The target was the HPt domain of histidine-containing phosphotransfer protein 2 from Arabidopsis thaliana.

Target sequence: SPDFVSEVLSLFFEDCVKLISNMARALDTTGTVDFSQVGASVHQLKGSSSSVGAKRVKTLCVSFKECCEAKNYEGCVRCLQQVDIEYKALKTKLQDMFNLEKQIIQAG

Starting nanobody binder, numbered sequentially along its chain: QVQLVESGGGLVQPGGSLRLSCAASGFTFARIDLNWVRQPPGKGLEWVSGIYDRIGLIVYADSVEGRFTIIRDNDKKMVYLQMTSLKTEDTAVYYCAKDIIYTDEDSELPFDHEGQGTQVTVSS

Backbone model:
Amino acid sequence: SPDFVSEVLSLFFEDCVKLISNMARALDTTGTVDFSQVGASVHQLKGSSSSVGAKRVKTLCVSFKECCEAKNYEGCVRCLQQVDIEYKALKTKLQDMFNLEKQIIQAG
Amino acid sequence: QVQLVESGGGLVQPGGSLRLSCAASGFTFARIDLNWVRQPPGKGLEWVSGIYDRIGLIVYADSVEGRFTIIRDNDKKMVYLQMTSLKTEDTAVYYCAKDIIYTDEDSELPFDHEGQGTQVTVSS
């Protein structure tokens, strides 16, 4: 049902925000970057995006994990920035869909 | 040593707008990661938004995404939180904090702040 899909996607977005925020904090440092911690967050994000069919985010996570394994700081930052862009784009599209669905329900 | 002072809170009706300010002093502003957190009545602290200038990223809690905008003004040493489409659920004391440690939403956030916060009340 639409309500179940909306709840699942809302849980996905909550998870994305936590993971993106954790990775941002780990990378936004003048000290030593914990690439293992970043990699673990990327792995979780890849799994979550696969479960909901967020293909663009999942594809970015593959590249992101490679950057983490290579300890490629600049690559990790670029990948995180792209993940954030794709996450926001996906969230906007789904919010538009939910608003349209709400308008249809209210009209009918 | 950094001191952070919040202001701009008030009483607004649902659907209204407010702009909160966070003034930073005693530190090089351009090197500060700043977060907005809030404490709803009778509840623990809830992270709202963070700005991570070193990596060029701004992140929002899901509950405020699309309604709140964090804005940095390096010339004025200010960070703002522009709030629109306010809901009664947004009623809280709002704090700005640096170097916050994000934790589980089910527990109180440990964060480092020195301000007294600014009250936002969204009520008919």

All structures and effects described here came from computation rather than experiment.

According to the model, I55->W likely diminished binding severely. The binder's I55 had rested against target A24, L27, D28 and V77 and made a backbone hydrogen bond to Q81. With tryptophan there, the binder could not be placed reliably, suggesting that the indole ring was too large for the site. I55 was retained.

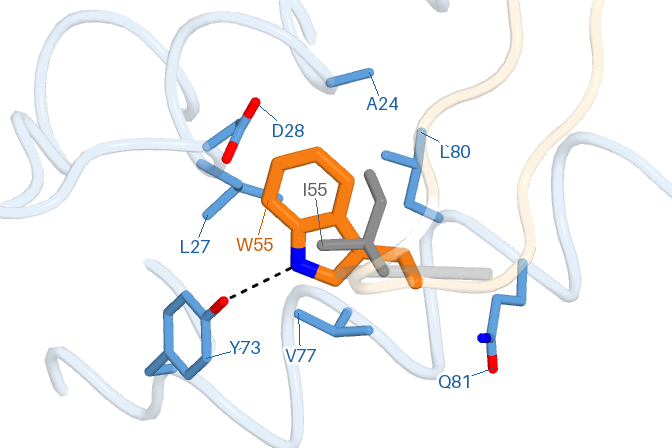
The I55->W edit near target A24, L27, V77 and Q81, with the old side chain in gray, the new one in orange and target residues in blue. Here and below, any dashes link polar atoms that lie close in one sampled model; the text counts only contacts that most of the models share.

With I101->Y/Y102->E, the binder was predicted to hold the target about as firmly as the parent sequence, the best design up to that point. The new Y101 lay against target R25, but E102 gave up the contact that tyrosine had made with target K18. Gain and loss may have cancelled, and neither edit was kept.

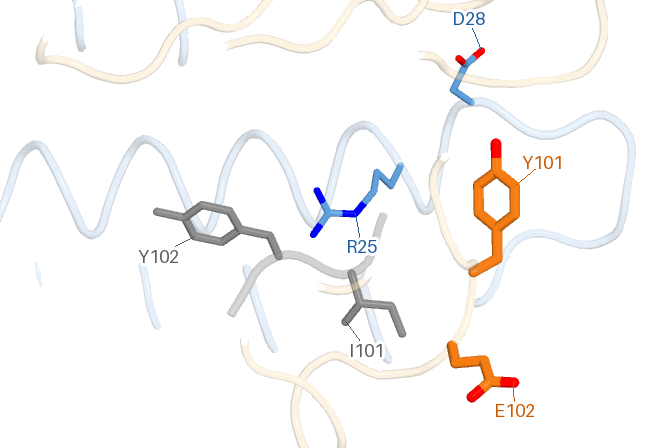
I101->Y/Y102->E with target R25 and D28, the old binder overlaid on the new pose.

The D33->E variant was expected to bind slightly more strongly than the parent sequence. Both side chains put a negative charge near target D28, and the longer glutamate added no contact, so the contacts did not explain the small gain. E33 was carried forward.

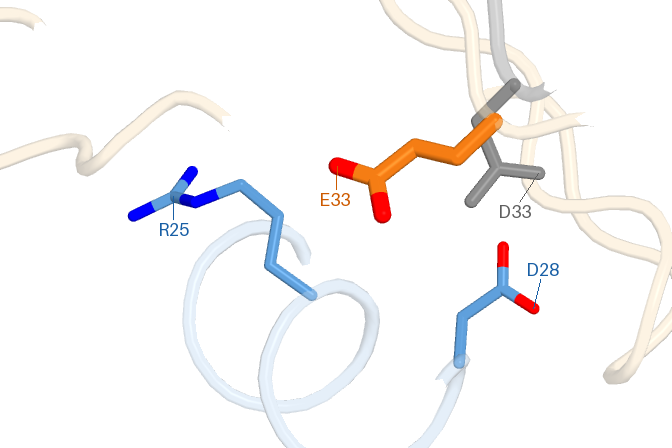
D33->E beside target R25 and D28.

As for E33->Y, the modelled binder ended up binding about as well as before. Tyrosine removed the like-charge pairing with target D28 and touched both D28 and T29. Elsewhere, however, binder E65 lost its salt bridge to target K91, and binder W47 lost contact with target V17, which may have offset the local benefit. E33 stayed.

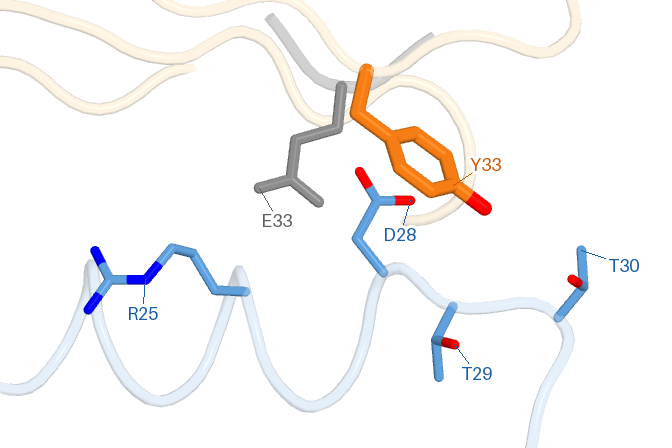
E33->Y with target R25, D28, T29 and T30.

The model indicated that I101->Q likely had little effect on binding. Isoleucine had only grazed target R25, whereas the glutamine amide formed a hydrogen bond to target T29. Such bonds often yield little at a protein surface because they replace bonds to water. Binder Y102 also lost contact with target N22, and the edit was dropped.

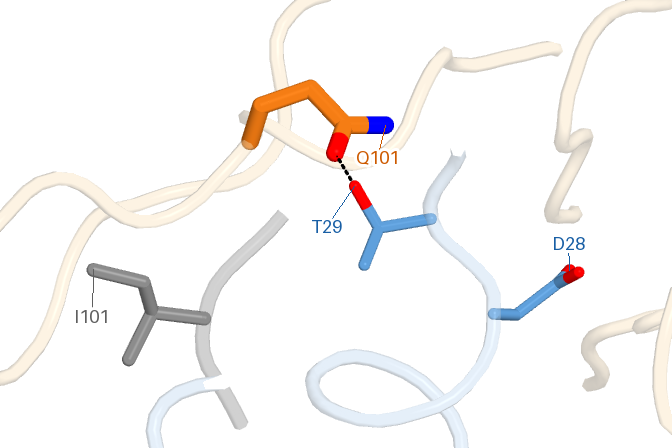
I101->Q near target D28 and T29, with the old binder superimposed on the new pose.

With E33->S/L57->F/Y102->F, the binder held the target more firmly in the prediction. Serine replaced the like-charge pairing at target D28 with a hydrogen bond. Binder L57 had reached only target L80 and D84, but the broader phenyl ring also covered I20, A24 and Q81, spanning a largely nonpolar patch across two helices. Binder F102 kept tyrosine's contacts with target K18 and N22, adding one with S21 and a backbone hydrogen bond to N22. This design alone could not apportion the credit, and all three edits entered the parent sequence.

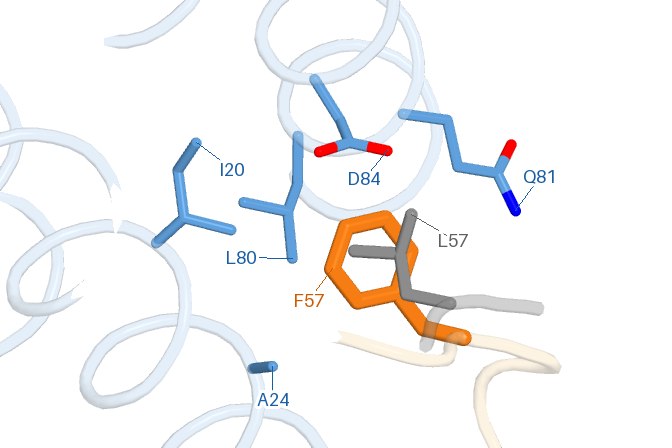
L57->F among target I20, A24, L80, Q81 and D84.

The S107->G variant showed computed binding on par with the parent sequence. Serine had made no lasting contact, and glycine merely brushed target K18, so this side chain appeared to contribute little. S107 was retained.

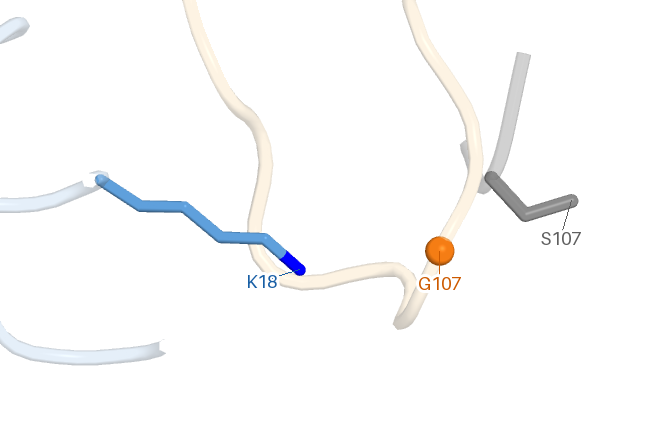
S107->G near target K18.

As for Y52->D/D99->W, the binder ended up with far worse predicted binding and no dependable placement on the target. Binder Y52 had lain against target A24, R25 and D28, while binder D99 had scarcely reached R25. Aspartate at 52 plausibly sacrificed ring packing and brought a negative charge toward target D28, and tryptophan at 99 may have crowded the interface. Either could have been responsible, and both were discarded.

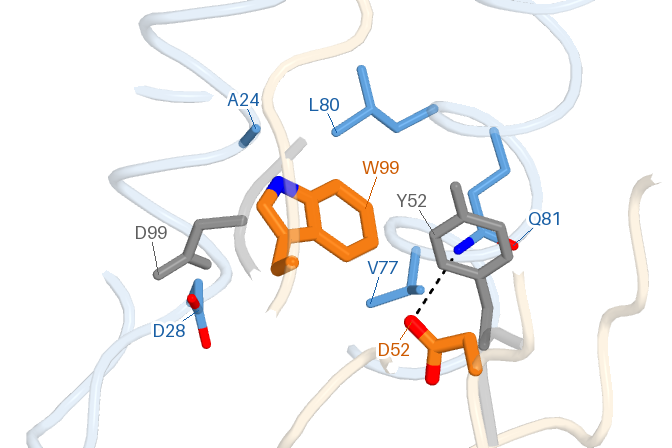
Y52->D/D99->W with target A24, D28, V77, L80 and Q81, the old binder overlaid on the new pose.

By the model's account, I101->W likely enhanced binding. Isoleucine had touched only target R25, whereas tryptophan extended across N22, R25 and Q37. A broad, flat indole can lie against arginine and amide side chains, which may explain why it helped on this polar surface when glutamine had not. W101 joined the parent sequence.

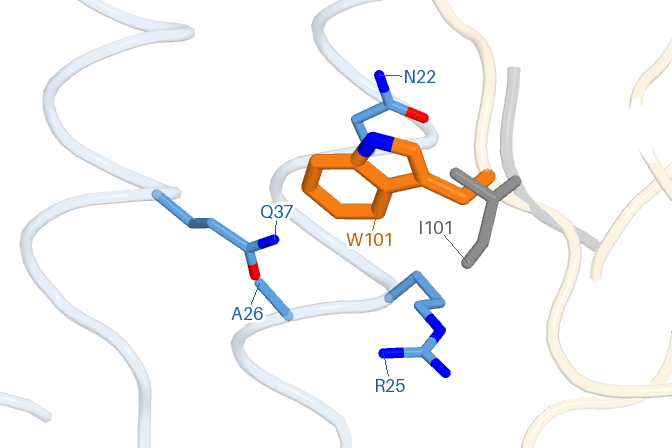
I101->W with target N22, R25, A26 and Q37.

With D53->H/D99->R/D104->R, the binder was predicted to hold the target less firmly. Binder position 53 remained at the fringe of target D28, and R104 kept a hydrogen bond to target Q44 while gaining a salt bridge to D15. Binder D99, however, had formed a salt bridge with target R25 in the parent sequence, and arginine now put two positive charges together. That reversal was a plausible cause, although it was not tested alone. None of the edits was kept.

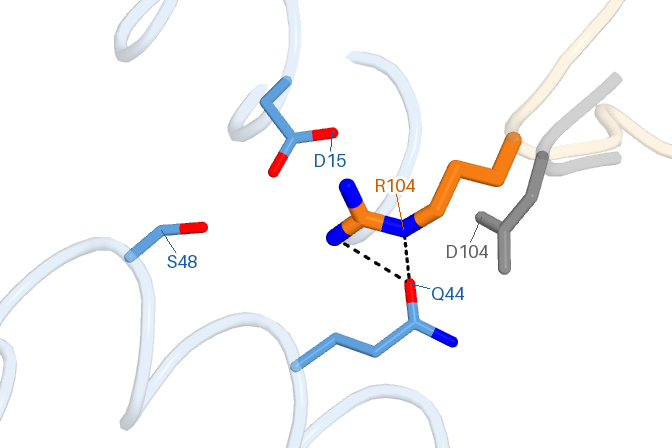
D104->R near target D15, Q44 and S48.

The I100->A/W101->Y variant was expected to bind far more weakly than the parent sequence. Alanine lost only a marginal contact with target R25. Tyrosine touched R25 and hydrogen-bonded to it but lacked tryptophan's reach to target N22 and Q37, and the neighbouring binder residue F102 lost both its packing and its backbone hydrogen bond to N22. The loop seemed to have loosened its grip on this helix, and the pair was rejected.

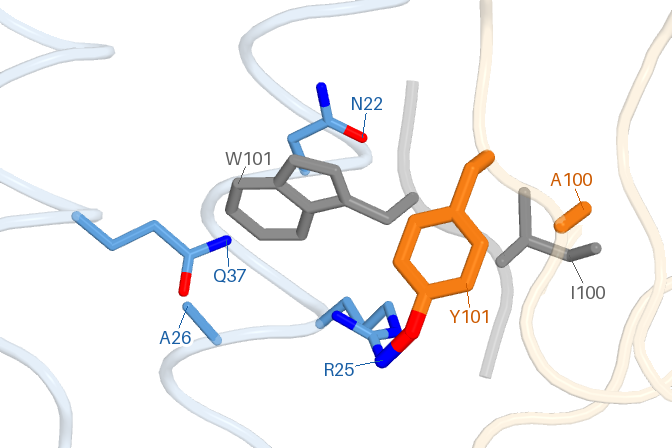
I100->A/W101->Y with target N22, R25, A26 and Q37.

As for I32->H/I100->A, the binder ended up binding better in the model. Before and after, positions 32 and 100 only skimmed target D28 and R25, respectively, so their own contacts did not account for the gain. Binder W47, V59 and S107 picked up contacts with target S21, I20 and K18, respectively, perhaps through a small shift in how the binder sat. Both edits were carried forward. The tolerance of A100 here also pointed to W101->Y as the likelier cause of the preceding loss.

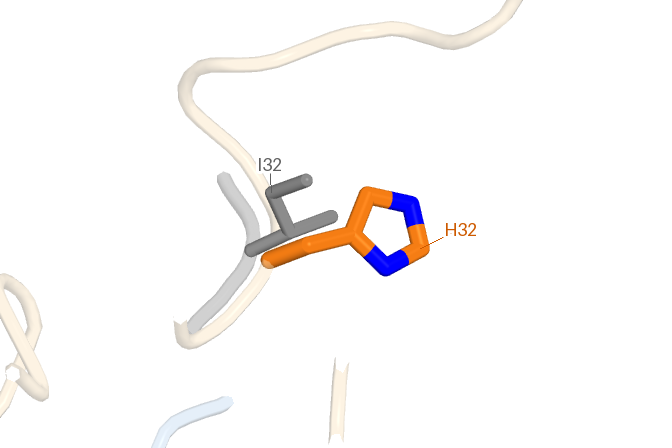
I32->H, with no target residue close enough to be drawn.

The calculation suggested that P110->K likely left binding much as it was. Neither proline nor lysine made a persistent contact with the target, so the added charge had no evident partner. P110 stayed.

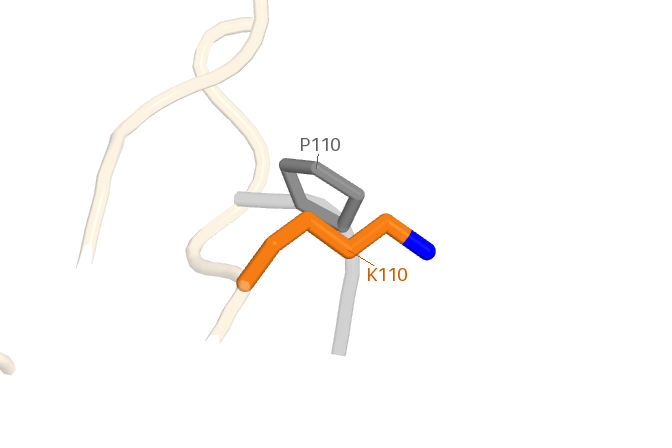
P110->K, with no target residue within drawing range.

With F102->Y, the modelled binder held the target about as firmly as before. Both rings lay against target K18 and N22, and the hydrogen bond to N22 survived, as it came from the binder's backbone. The hydroxyl seemed to matter little, which argued against Y102->F having driven the gain from E33->S/L57->F/Y102->F. The parent sequence kept F102.

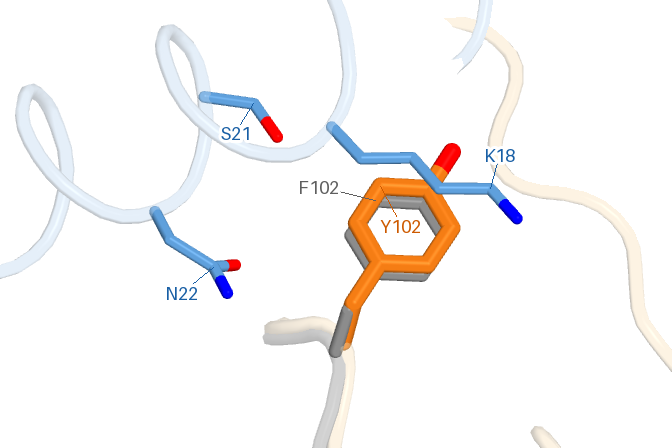
F102->Y beside target K18, S21 and N22.

The F57->L variant was predicted to bind more weakly than the parent sequence. Leucine still touched target L80 and D84 but no longer reached I20, A24 or Q81. This reversal isolated position 57 and supported the inference that the phenyl ring helped by bridging the two helices. F57 was retained.

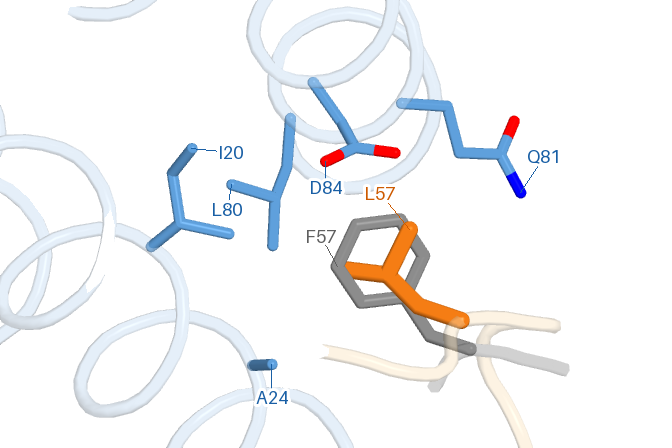
F57->L among target I20, A24, L80, Q81 and D84.

The best design overall differed from the start by I32->H/D33->S/L57->F/I100->A/I101->W/Y102->F. It was predicted to bind far better than the starting nanobody, and its interface was modelled with confidence.

Final sequence: QVQLVESGGGLVQPGGSLRLSCAASGFTFARHSLNWVRQPPGKGLEWVSGIYDRIGFIVYADSVEGRFTIIRDNDKKMVYLQMTSLKTEDTAVYYCAKDAWFTDEDSELPFDHEGQGTQVTVSS

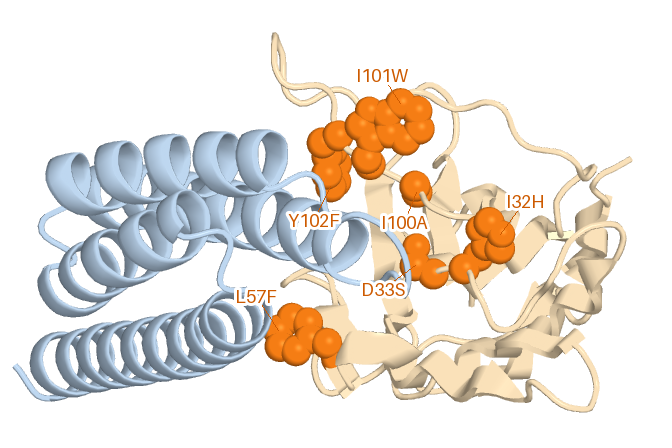
The final complex, with the target in pale blue, the binder in pale orange and the side chains that differ from the start as orange spheres.

For this target, the predictions favored a hydrophobic centre with side chains matched to the available space. Binder position 55 suited a compact isoleucine against target A24, L27 and V77, while position 57 preferred a phenyl ring reaching from target I20 and A24 to L80, Q81 and D84. Near target K18, N22 and R25, they favored tryptophan at binder position 101 and accepted either phenylalanine or tyrosine at 102. The best model also retained the packing of binder W47, Y52 and V59, along with salt bridges from binder R54 to target D28, binder D62 to target K91, and binder E65 to target K88 and K91, although none of these residues was tested individually. Binder H32 and A100 were favored as a pair, and S33 only as part of a group.

The predictions argued against tryptophan at 55 and the smaller leucine at 57. On the less certain evidence of combined edits, they also disfavored shrinking W101 to tyrosine, replacing Y52 with an acid near target D28, and putting a bulky or positive side chain at 99 beside target R25.